# Side-chain edits in a minibinder against a putative pyridoxamine 5'-phosphate oxidase domain

The target is a pyridoxamine 5'-phosphate oxidase putative domain-containing protein from the Terrabacteria group.

Target sequence: MSTQQFTRNIDLDSARDLLERVPRACIGFADAQGPQAQPVTFVWLDKRYFIGIPDAVKRQPDAGQEVVLLVDEGVFFYDLRAVYVRGHVQPTLPPPNAQGSHRWFELFPIKIVAWDYGTLHEVEVPDEH

Starting binder sequence: SDEKILEVLEKMFELMRKIVKKTGDKFLDALAKQAEELFEELKDSDDDDESEELLERLQKILNFYFMIYFEESDDEEIISEFDEFFLELKKAYQ

A model of the two together, with the target as the first chain:
């Protein structure tokens, strides 16, 4: 019911370069030990989301598990550009040029949100015109 | 700049602590704990490369925390305070 609103959401197409360029991301999920977040290797290929987690990491998501992925750049929220993806993961073969001993997952999105906080601005109540 | 970064961190932790008092969300509480631990490590660091790495990790956790909160919460008061802070910060530095 606020008469002021802030705009931070952008079309996903406006964040395509971010998905194509940024090779590191963060995922969050819950397991028997509770919720956690961790860094991951990220690859966006053919509009598909691939996540690599080193084999040595003990806490891996289960097949079909819901996770949240954040792919971001910028200095905190001052000029943040980000893509937030909620979805389910399935084990998959490594994408092309994958390095190291990682377990790979494909993330199948349920919800995708893209932000550009550098363009944040206040909008007025609609009934002004 | 280091002054801008410190100002941002202070505000984000202020708001995060308000959220922790208002919510019982165990996932957000765990992220807040990770952020606090990283911040303590950052304050104790005296090596520039270590500090930059810690700051990057802290940034990732805080960005993750607030994006989850913004996407899952109806508490417009805290969200508005966050947005107003960054809007005013941008005006001051442009």
């Amino acid at each position: 019911m606020s008469t002021q609103q802030f705009t931070r959401n952008i079309d996903l197409d406006s964040a395509r370069d971010l998905l194509e360029r940024v090779p590191r991301a963060c995922i969050g999920f819950a397991d028997a030990q509770g919720p956690q977040a961790q860094p991951v290797t990220f690859v966006w290929l053919d509009k598909r989301y691939f996540i690599g987690i080193p084999d040595a990491v003990k806490r891996q998501p289960d097949a079909g598990q819901e996770v949240v992925l954040l792919v971001d750049e910028g200095v905190f929220f001052y000029d943040l550009r980000a893509v937030y993806v909620r979805g389910h993961v399935q084990p998959t073969l490594p994408p092309p040029n994958a390095q190291g001993s990682h377990r790979w997952f494909e993330l199948f999105p349920i919800k995708i949100v893209a932000w550009d906080y550098g363009t944040l601005h206040e909008v007025e109540v609609p009934d002004e015109h | 700049s280091d002054e801008k970064i410190l100002e941002v961190l202070e505000k984000m932790f202020e708001l995060m602590r308000k959220i922790v008092k208002k919510t019982g969300d165990k996932f957000l509480d765990a992220l807040a704990k990770q952020a606090e631990e990283l911040f303590e490590e950052l304050k104790d660091s005296d090596d520039d490369d270590e500090s930059e790495e810690l700051l990057e990790r802290l940034q990732k956790i805080l960005n993750f925390y607030f994006m989850i909160y913004f996407e899952e919460s109806d508490d417009e008061e805290i969200i508005s305070e966050f947005d107003e802070f960054f809007l005013e910060l941008k005006k001051a530095y442009q």

All structures and outcomes here are computed predictions, not measurements.

## 1. M12I/K60Y/E84P

M12I/K60Y/E84P yields a binder predicted to grip far less firmly than the template, meaning the best design so far, here the starting sequence. The binder gives up Met12's contacts with target Phe76 and Phe77, Lys60's salt bridge to target Asp72, and Glu84's contact with target Phe6. Proline may also distort helix 4. These effects cannot be separated, and the edits are dropped.

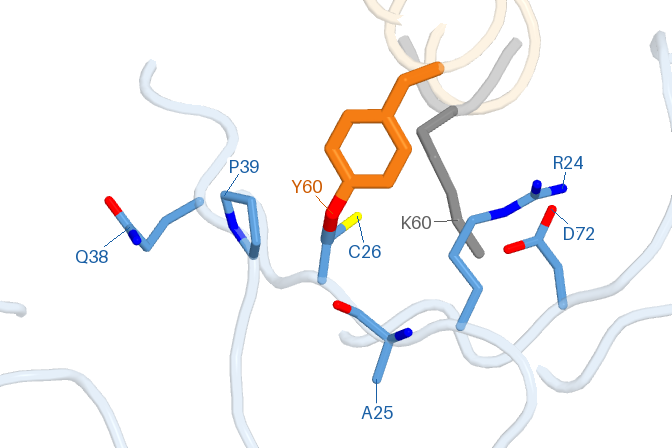
K60Y, with the old side chain gray, the new one orange, and target residues including Arg24 and Asp72 blue. Here and below, any dashes link polar atoms that lie close in one sampled model; some don't hold up in repeat predictions, and the text doesn't count them.

## 2. D83S

D83S reduces predicted binding relative to the template and is discarded. Serine still lies against target Phe6 and Leu120, but lacks the aspartate's salt bridge to target Arg8 and hydrogen bond to target Tyr117. A short, neutral side chain apparently cannot replace the carboxylate on helix 4.

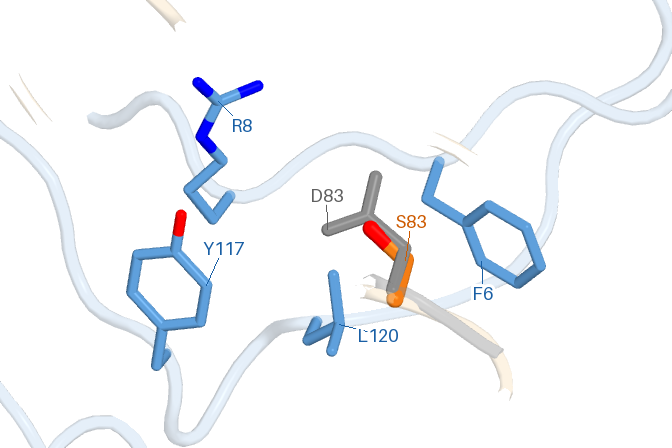
D83S beside target Phe6, Arg8, Tyr117 and Leu120.

## 3. Q59F/F64V/L89I

With Q59F/F64V/L89I, predicted affinity falls far below that of the template, which stands. Before the edits, binder Gln59 hydrogen-bonds to the target backbone at Gly74 and Phe76, binder Phe64 covers a strand surface including target Cys26, Val68 and Leu70, and binder Leu89 meets target Tyr78. The variant cannot be placed reliably on the target, so its contacts are unknown.

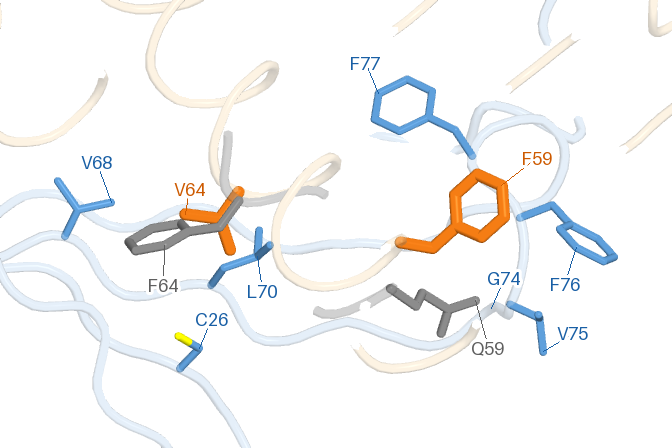
F64V and Q59F with target Cys26, Val68, Leu70 and Gly74 to Phe77.

## 4. F66Y

F66Y yields a binder expected to grip about as firmly as the template. Either ring on helix 3 rests against target Phe77, and the added hydroxyl finds no partner on the target. The template keeps phenylalanine.

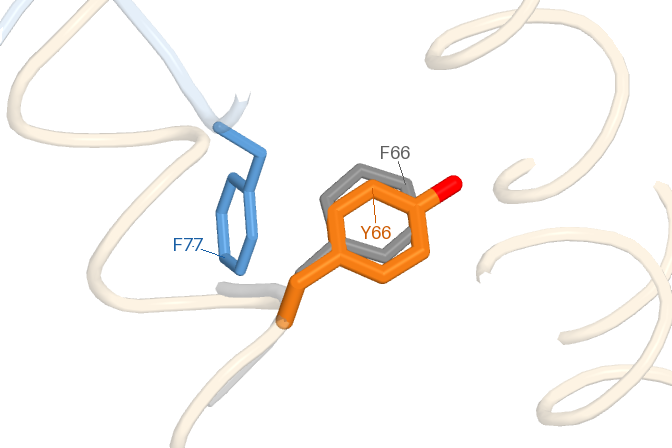
F66Y beside target Phe77.

## 5. F86E

F86E weakens modelled binding relative to the template and is not kept. The original ring on helix 4 sits among target Phe77, Tyr78 and Tyr117. Glutamate retains contact with target Phe77 and Tyr117 and hydrogen-bonds to the backbone of target Tyr78, but this probably fails to repay placing a charge in an aromatic cluster.

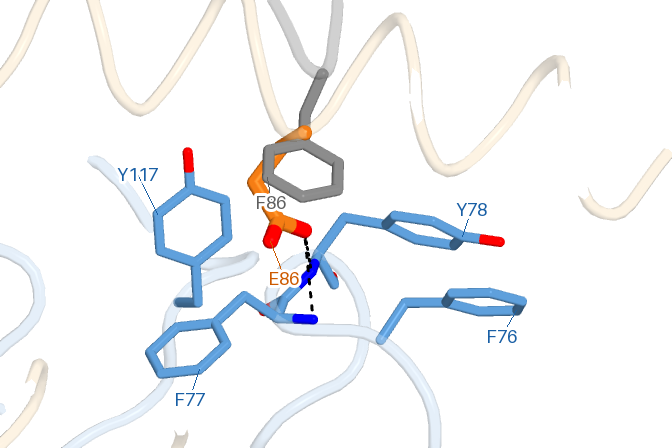
F86E near target Phe76, Phe77, Tyr78 and Tyr117, with the old binder superimposed on the new pose.

## 6. M67N

With M67N, predicted affinity is diminished, so the template stands. Methionine reaches from helix 3 to target Leu70, Ala82, Tyr84 and Trp115. Asparagine gains a hydrogen bond to target Tyr117 but loses target Ala82 and Tyr84, suggesting that nonpolar reach matters more here.

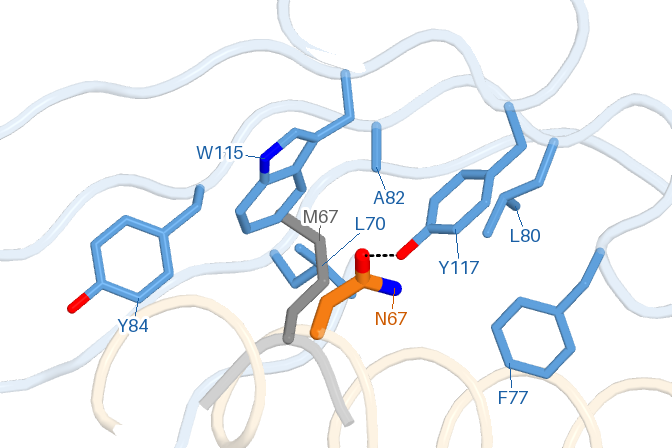
M67N among target Leu70, Ala82, Tyr84, Trp115 and Tyr117.

## 7. I68H

I68H yields a binder predicted to grip more firmly than the template. Isoleucine on helix 3 only grazes target Tyr84, whereas histidine lies against it and forms a hydrogen bond. A polar ring plausibly suits both the aromatic surface and the hydroxyl of tyrosine. Binder Glu56 also gains a salt bridge to target Arg24. This design becomes the template.

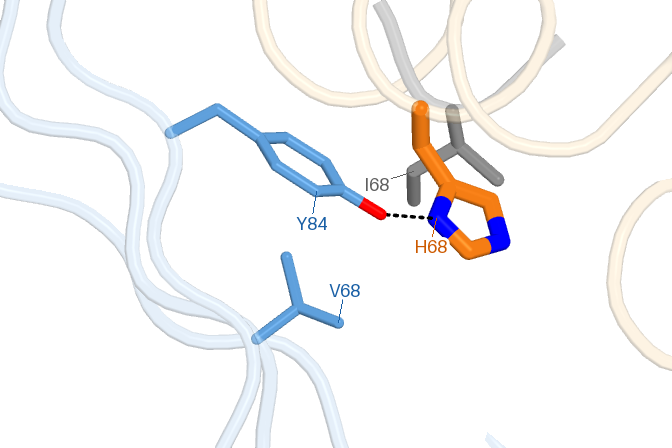
I68H beside target Val68 and Tyr84.

## 8. E56Y/F64V/F82I

E56Y/F64V/F82I greatly reduces predicted binding relative to the template and is dropped. Binder Tyr56 touches target Arg24 without the former salt bridge. Binder Val64 keeps only target Cys26 and Leu70 from phenylalanine's broad footprint. On helix 4, Ile82 loses target Phe77 and scarcely reaches target Tyr117. Shrinking two hydrophobic side chains is a plausible cause, though no edit is isolated.

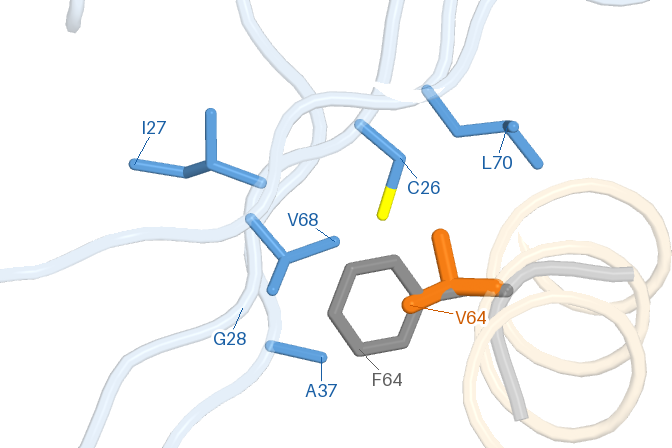
F64V with target Cys26, Ile27, Gly28, Ala37, Val68 and Leu70.

## 9. L58A

With L58A, computed affinity is lower than the template's, and leucine stays. This helix 3 residue only brushes target Phe76, and alanine makes no lasting contact, so direct contacts explain little. Leucine may instead support the binder's own fold.

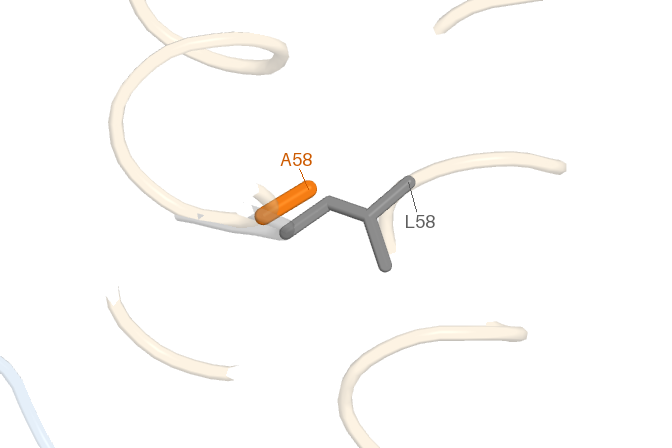
L58A, with no target residue near enough to draw.

## 10. Q59L/F64M/L87V

Q59L/F64M/L87V yields a binder predicted to hold less firmly than the template, which is retained. Binder Leu59 touches target Phe77, but its side chain cannot make glutamine's hydrogen bonds to that loop. Binder Met64 covers most of phenylalanine's site except target Ala37, and binder Val87 preserves contact with target Phe6 and Leu120. Helix 1 also loses contacts with target Phe76 and Tyr78, leaving several possible causes.

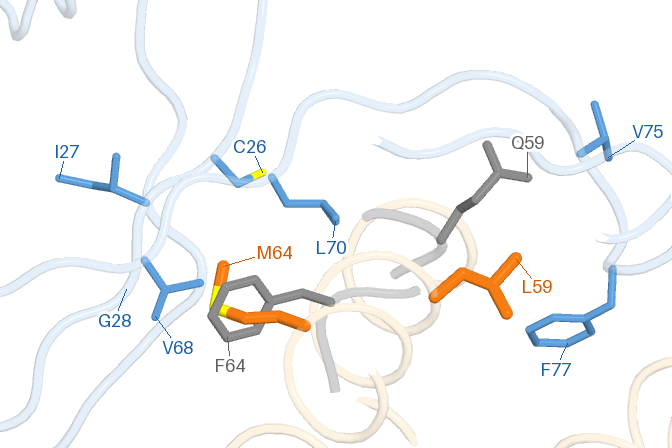
F64M and Q59L with target Cys26, Val68, Leu70, Val75 and Phe77.

## 11. V8I/A30G/K90R

V8I/A30G/K90R improves predicted binding over the template. On helix 4, Arg90 keeps lysine's hydrogen bonds to the target backbone at Tyr78 and Tyr117 and adds one at Leu120, consistent with guanidinium's wider spread of donors. Binder Ile8 still meets target Phe76, while binder Gly30 largely withdraws from target Pro35. Arginine is an attractive explanation but is not tested alone. All three edits carry forward.

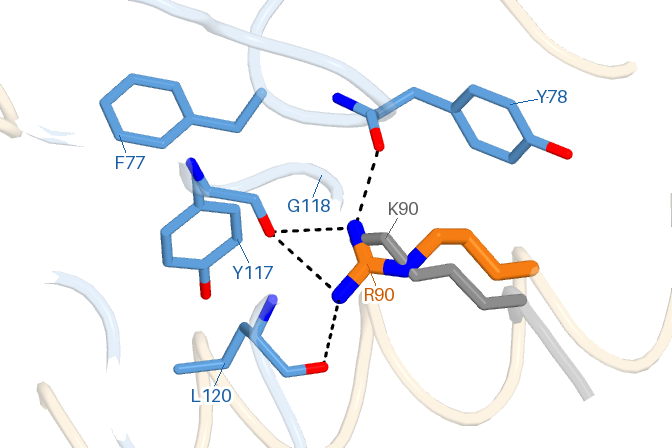
K90R beside target Tyr78, Tyr117, Gly118 and Leu120.

## 12. M12E/R57K/F64L

With M12E/R57K/F64L, predicted affinity rises above the template's. On helix 1, Glu12 exchanges methionine's nonpolar contacts with target Phe76 and Phe77 for a hydrogen bond to the latter's backbone. Binder Lys57 settles against target Pro39, which arginine only skims. Binder Leu64 covers less than phenylalanine but meets target Ile27, Val68 and Leu70, so a ring appears dispensable there. The edits enter the template together, their separate contributions unknown.

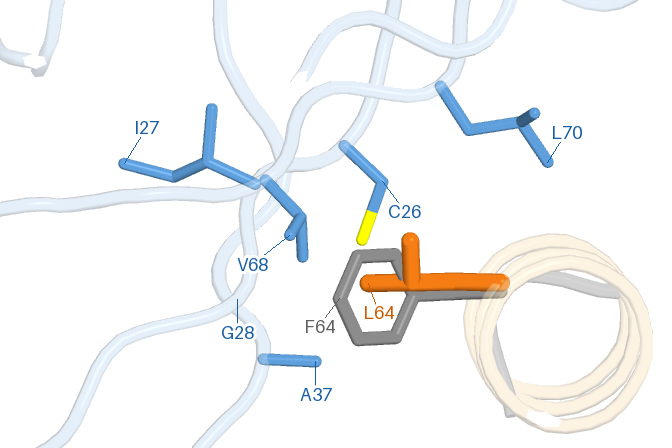
F64L with target Cys26, Ile27, Val68 and Leu70.

## 13. E56Y/E71Q/I79K

E56Y/E71Q/I79K yields a binder expected to grip more firmly than the template, which it replaces. Binder Tyr56 trades the salt bridge with target Arg24 for a hydrogen bond and lies against both that residue and target Pro39. Binder Gln71 keeps a backbone hydrogen bond to target Lys111 but loses their salt bridge and its contacts with target Trp115. Binder Lys79 has no persistent partner. No single edit can be credited, although E56Y's presence here suggests that its companions cause the loss in step 8.

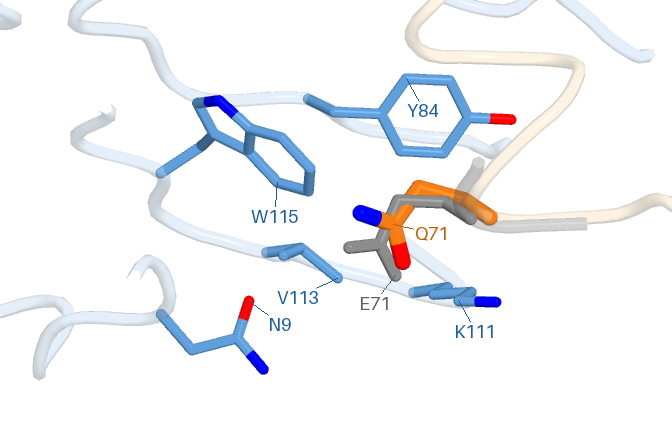
E71Q near target Tyr84, Lys111, Val113 and Trp115.

## 14. K60Y

K60Y, now alone, reduces modelled binding relative to the template and is discarded. Lysine on helix 3 forms a salt bridge with target Asp72 and hydrogen-bonds to its backbone. Tyrosine loses both, lying instead against target Cys26, Ala37 and Pro39. The charge pair appears to be worth more than the added nonpolar contact.

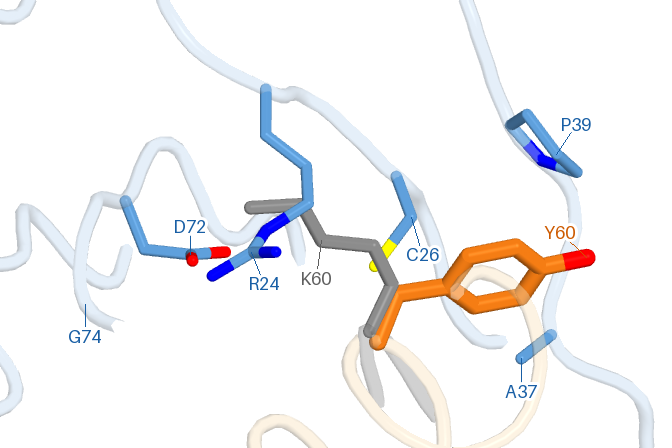
K60Y with target Cys26, Ala37, Pro39 and Asp72.

## 15. I8E/E84Q/L89F

With I8E/E84Q/L89F, predicted affinity is diminished, and the template stands. Binder Glu8 keeps contact with target Phe76 and Tyr78 and hydrogen-bonds to the latter, but burying its charge between rings may be costly. Binder Gln84 remains marginal near target Phe6, and binder Phe89 meets target Tyr78 as leucine does. The contacts do not single out a cause.

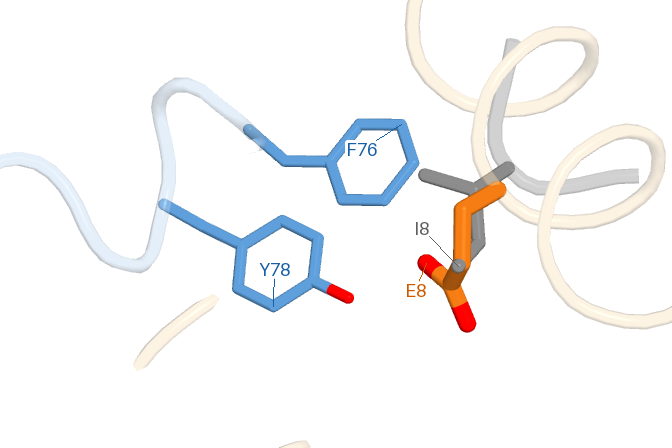
I8E beside target Phe76 and Tyr78.

## 16. F66I

F66I yields a binder predicted to grip less firmly than the template and is not kept. Isoleucine still touches target Phe77, but binder Glu12 and Asn63 lose their hydrogen bonds to that residue's backbone. Since tyrosine is tolerated in step 4, an aromatic ring may help seat the target loop.

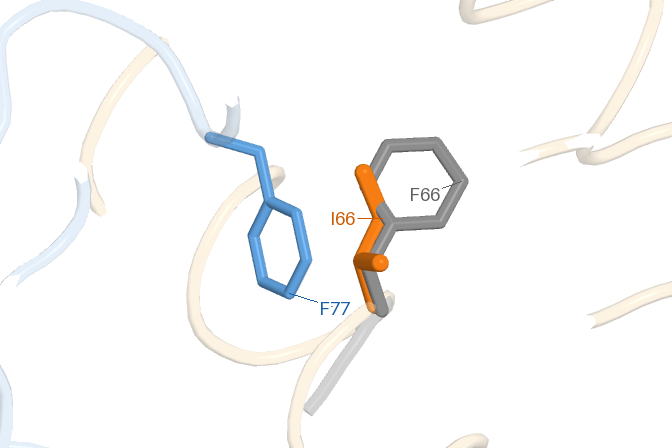
F66I beside target Phe77.

## The resulting design and what the target favors

The best design comes from step 13. It carries V8I/M12E/A30G/E56Y/R57K/F64L/I68H/E71Q/I79K/K90R and is predicted to bind far better than the start, through a confidently modelled interface.

Final binder sequence: SDEKILEILEKEFELMRKIVKKTGDKFLDGLAKQAEELFEELKDSDDDDESEELLYKLQKILNLYFMHYFQESDDEEIKSEFDEFFLELRKAYQ

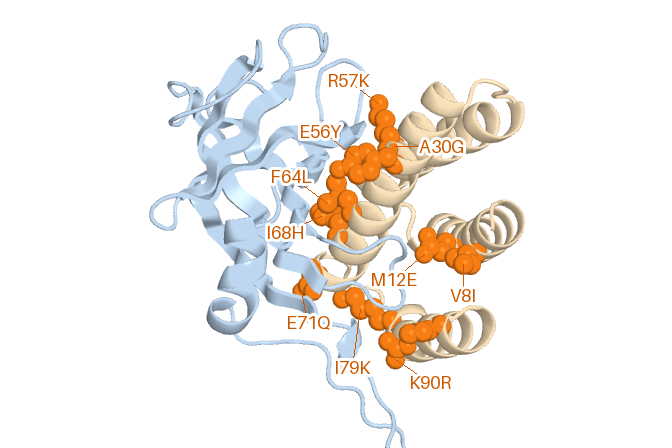
The final complex, with the target pale blue, the binder pale orange, and side chains that differ from the start as orange spheres.

The predictions favor a binder that surrounds the target's Phe76–Tyr78 loop with largely nonpolar side chains, notably aromatic rings at binder positions 66 and 86 and, less certainly, Ile8 and Phe82. Against the target's strands, they favor the reach of binder Met67 and a sizeable hydrophobic residue at 64, where leucine serves.

Polar groups are favored where they have specific partners: binder Lys60 with target Asp72, binder Asp83 with target Arg8 and Tyr117, and binder His68 with target Tyr84. Binder Glu12, Tyr56 and Arg90 fit this pattern, though their support comes only from combined edits.

The predictions disfavor removing the salt bridges at binder positions 60 and 83, trimming binder Leu58 to alanine, and probably shrinking position 64 to valine. They also disfavor exchanging hydrophobic bulk at 67 or 86 for a polar side chain, even one that gains a hydrogen bond.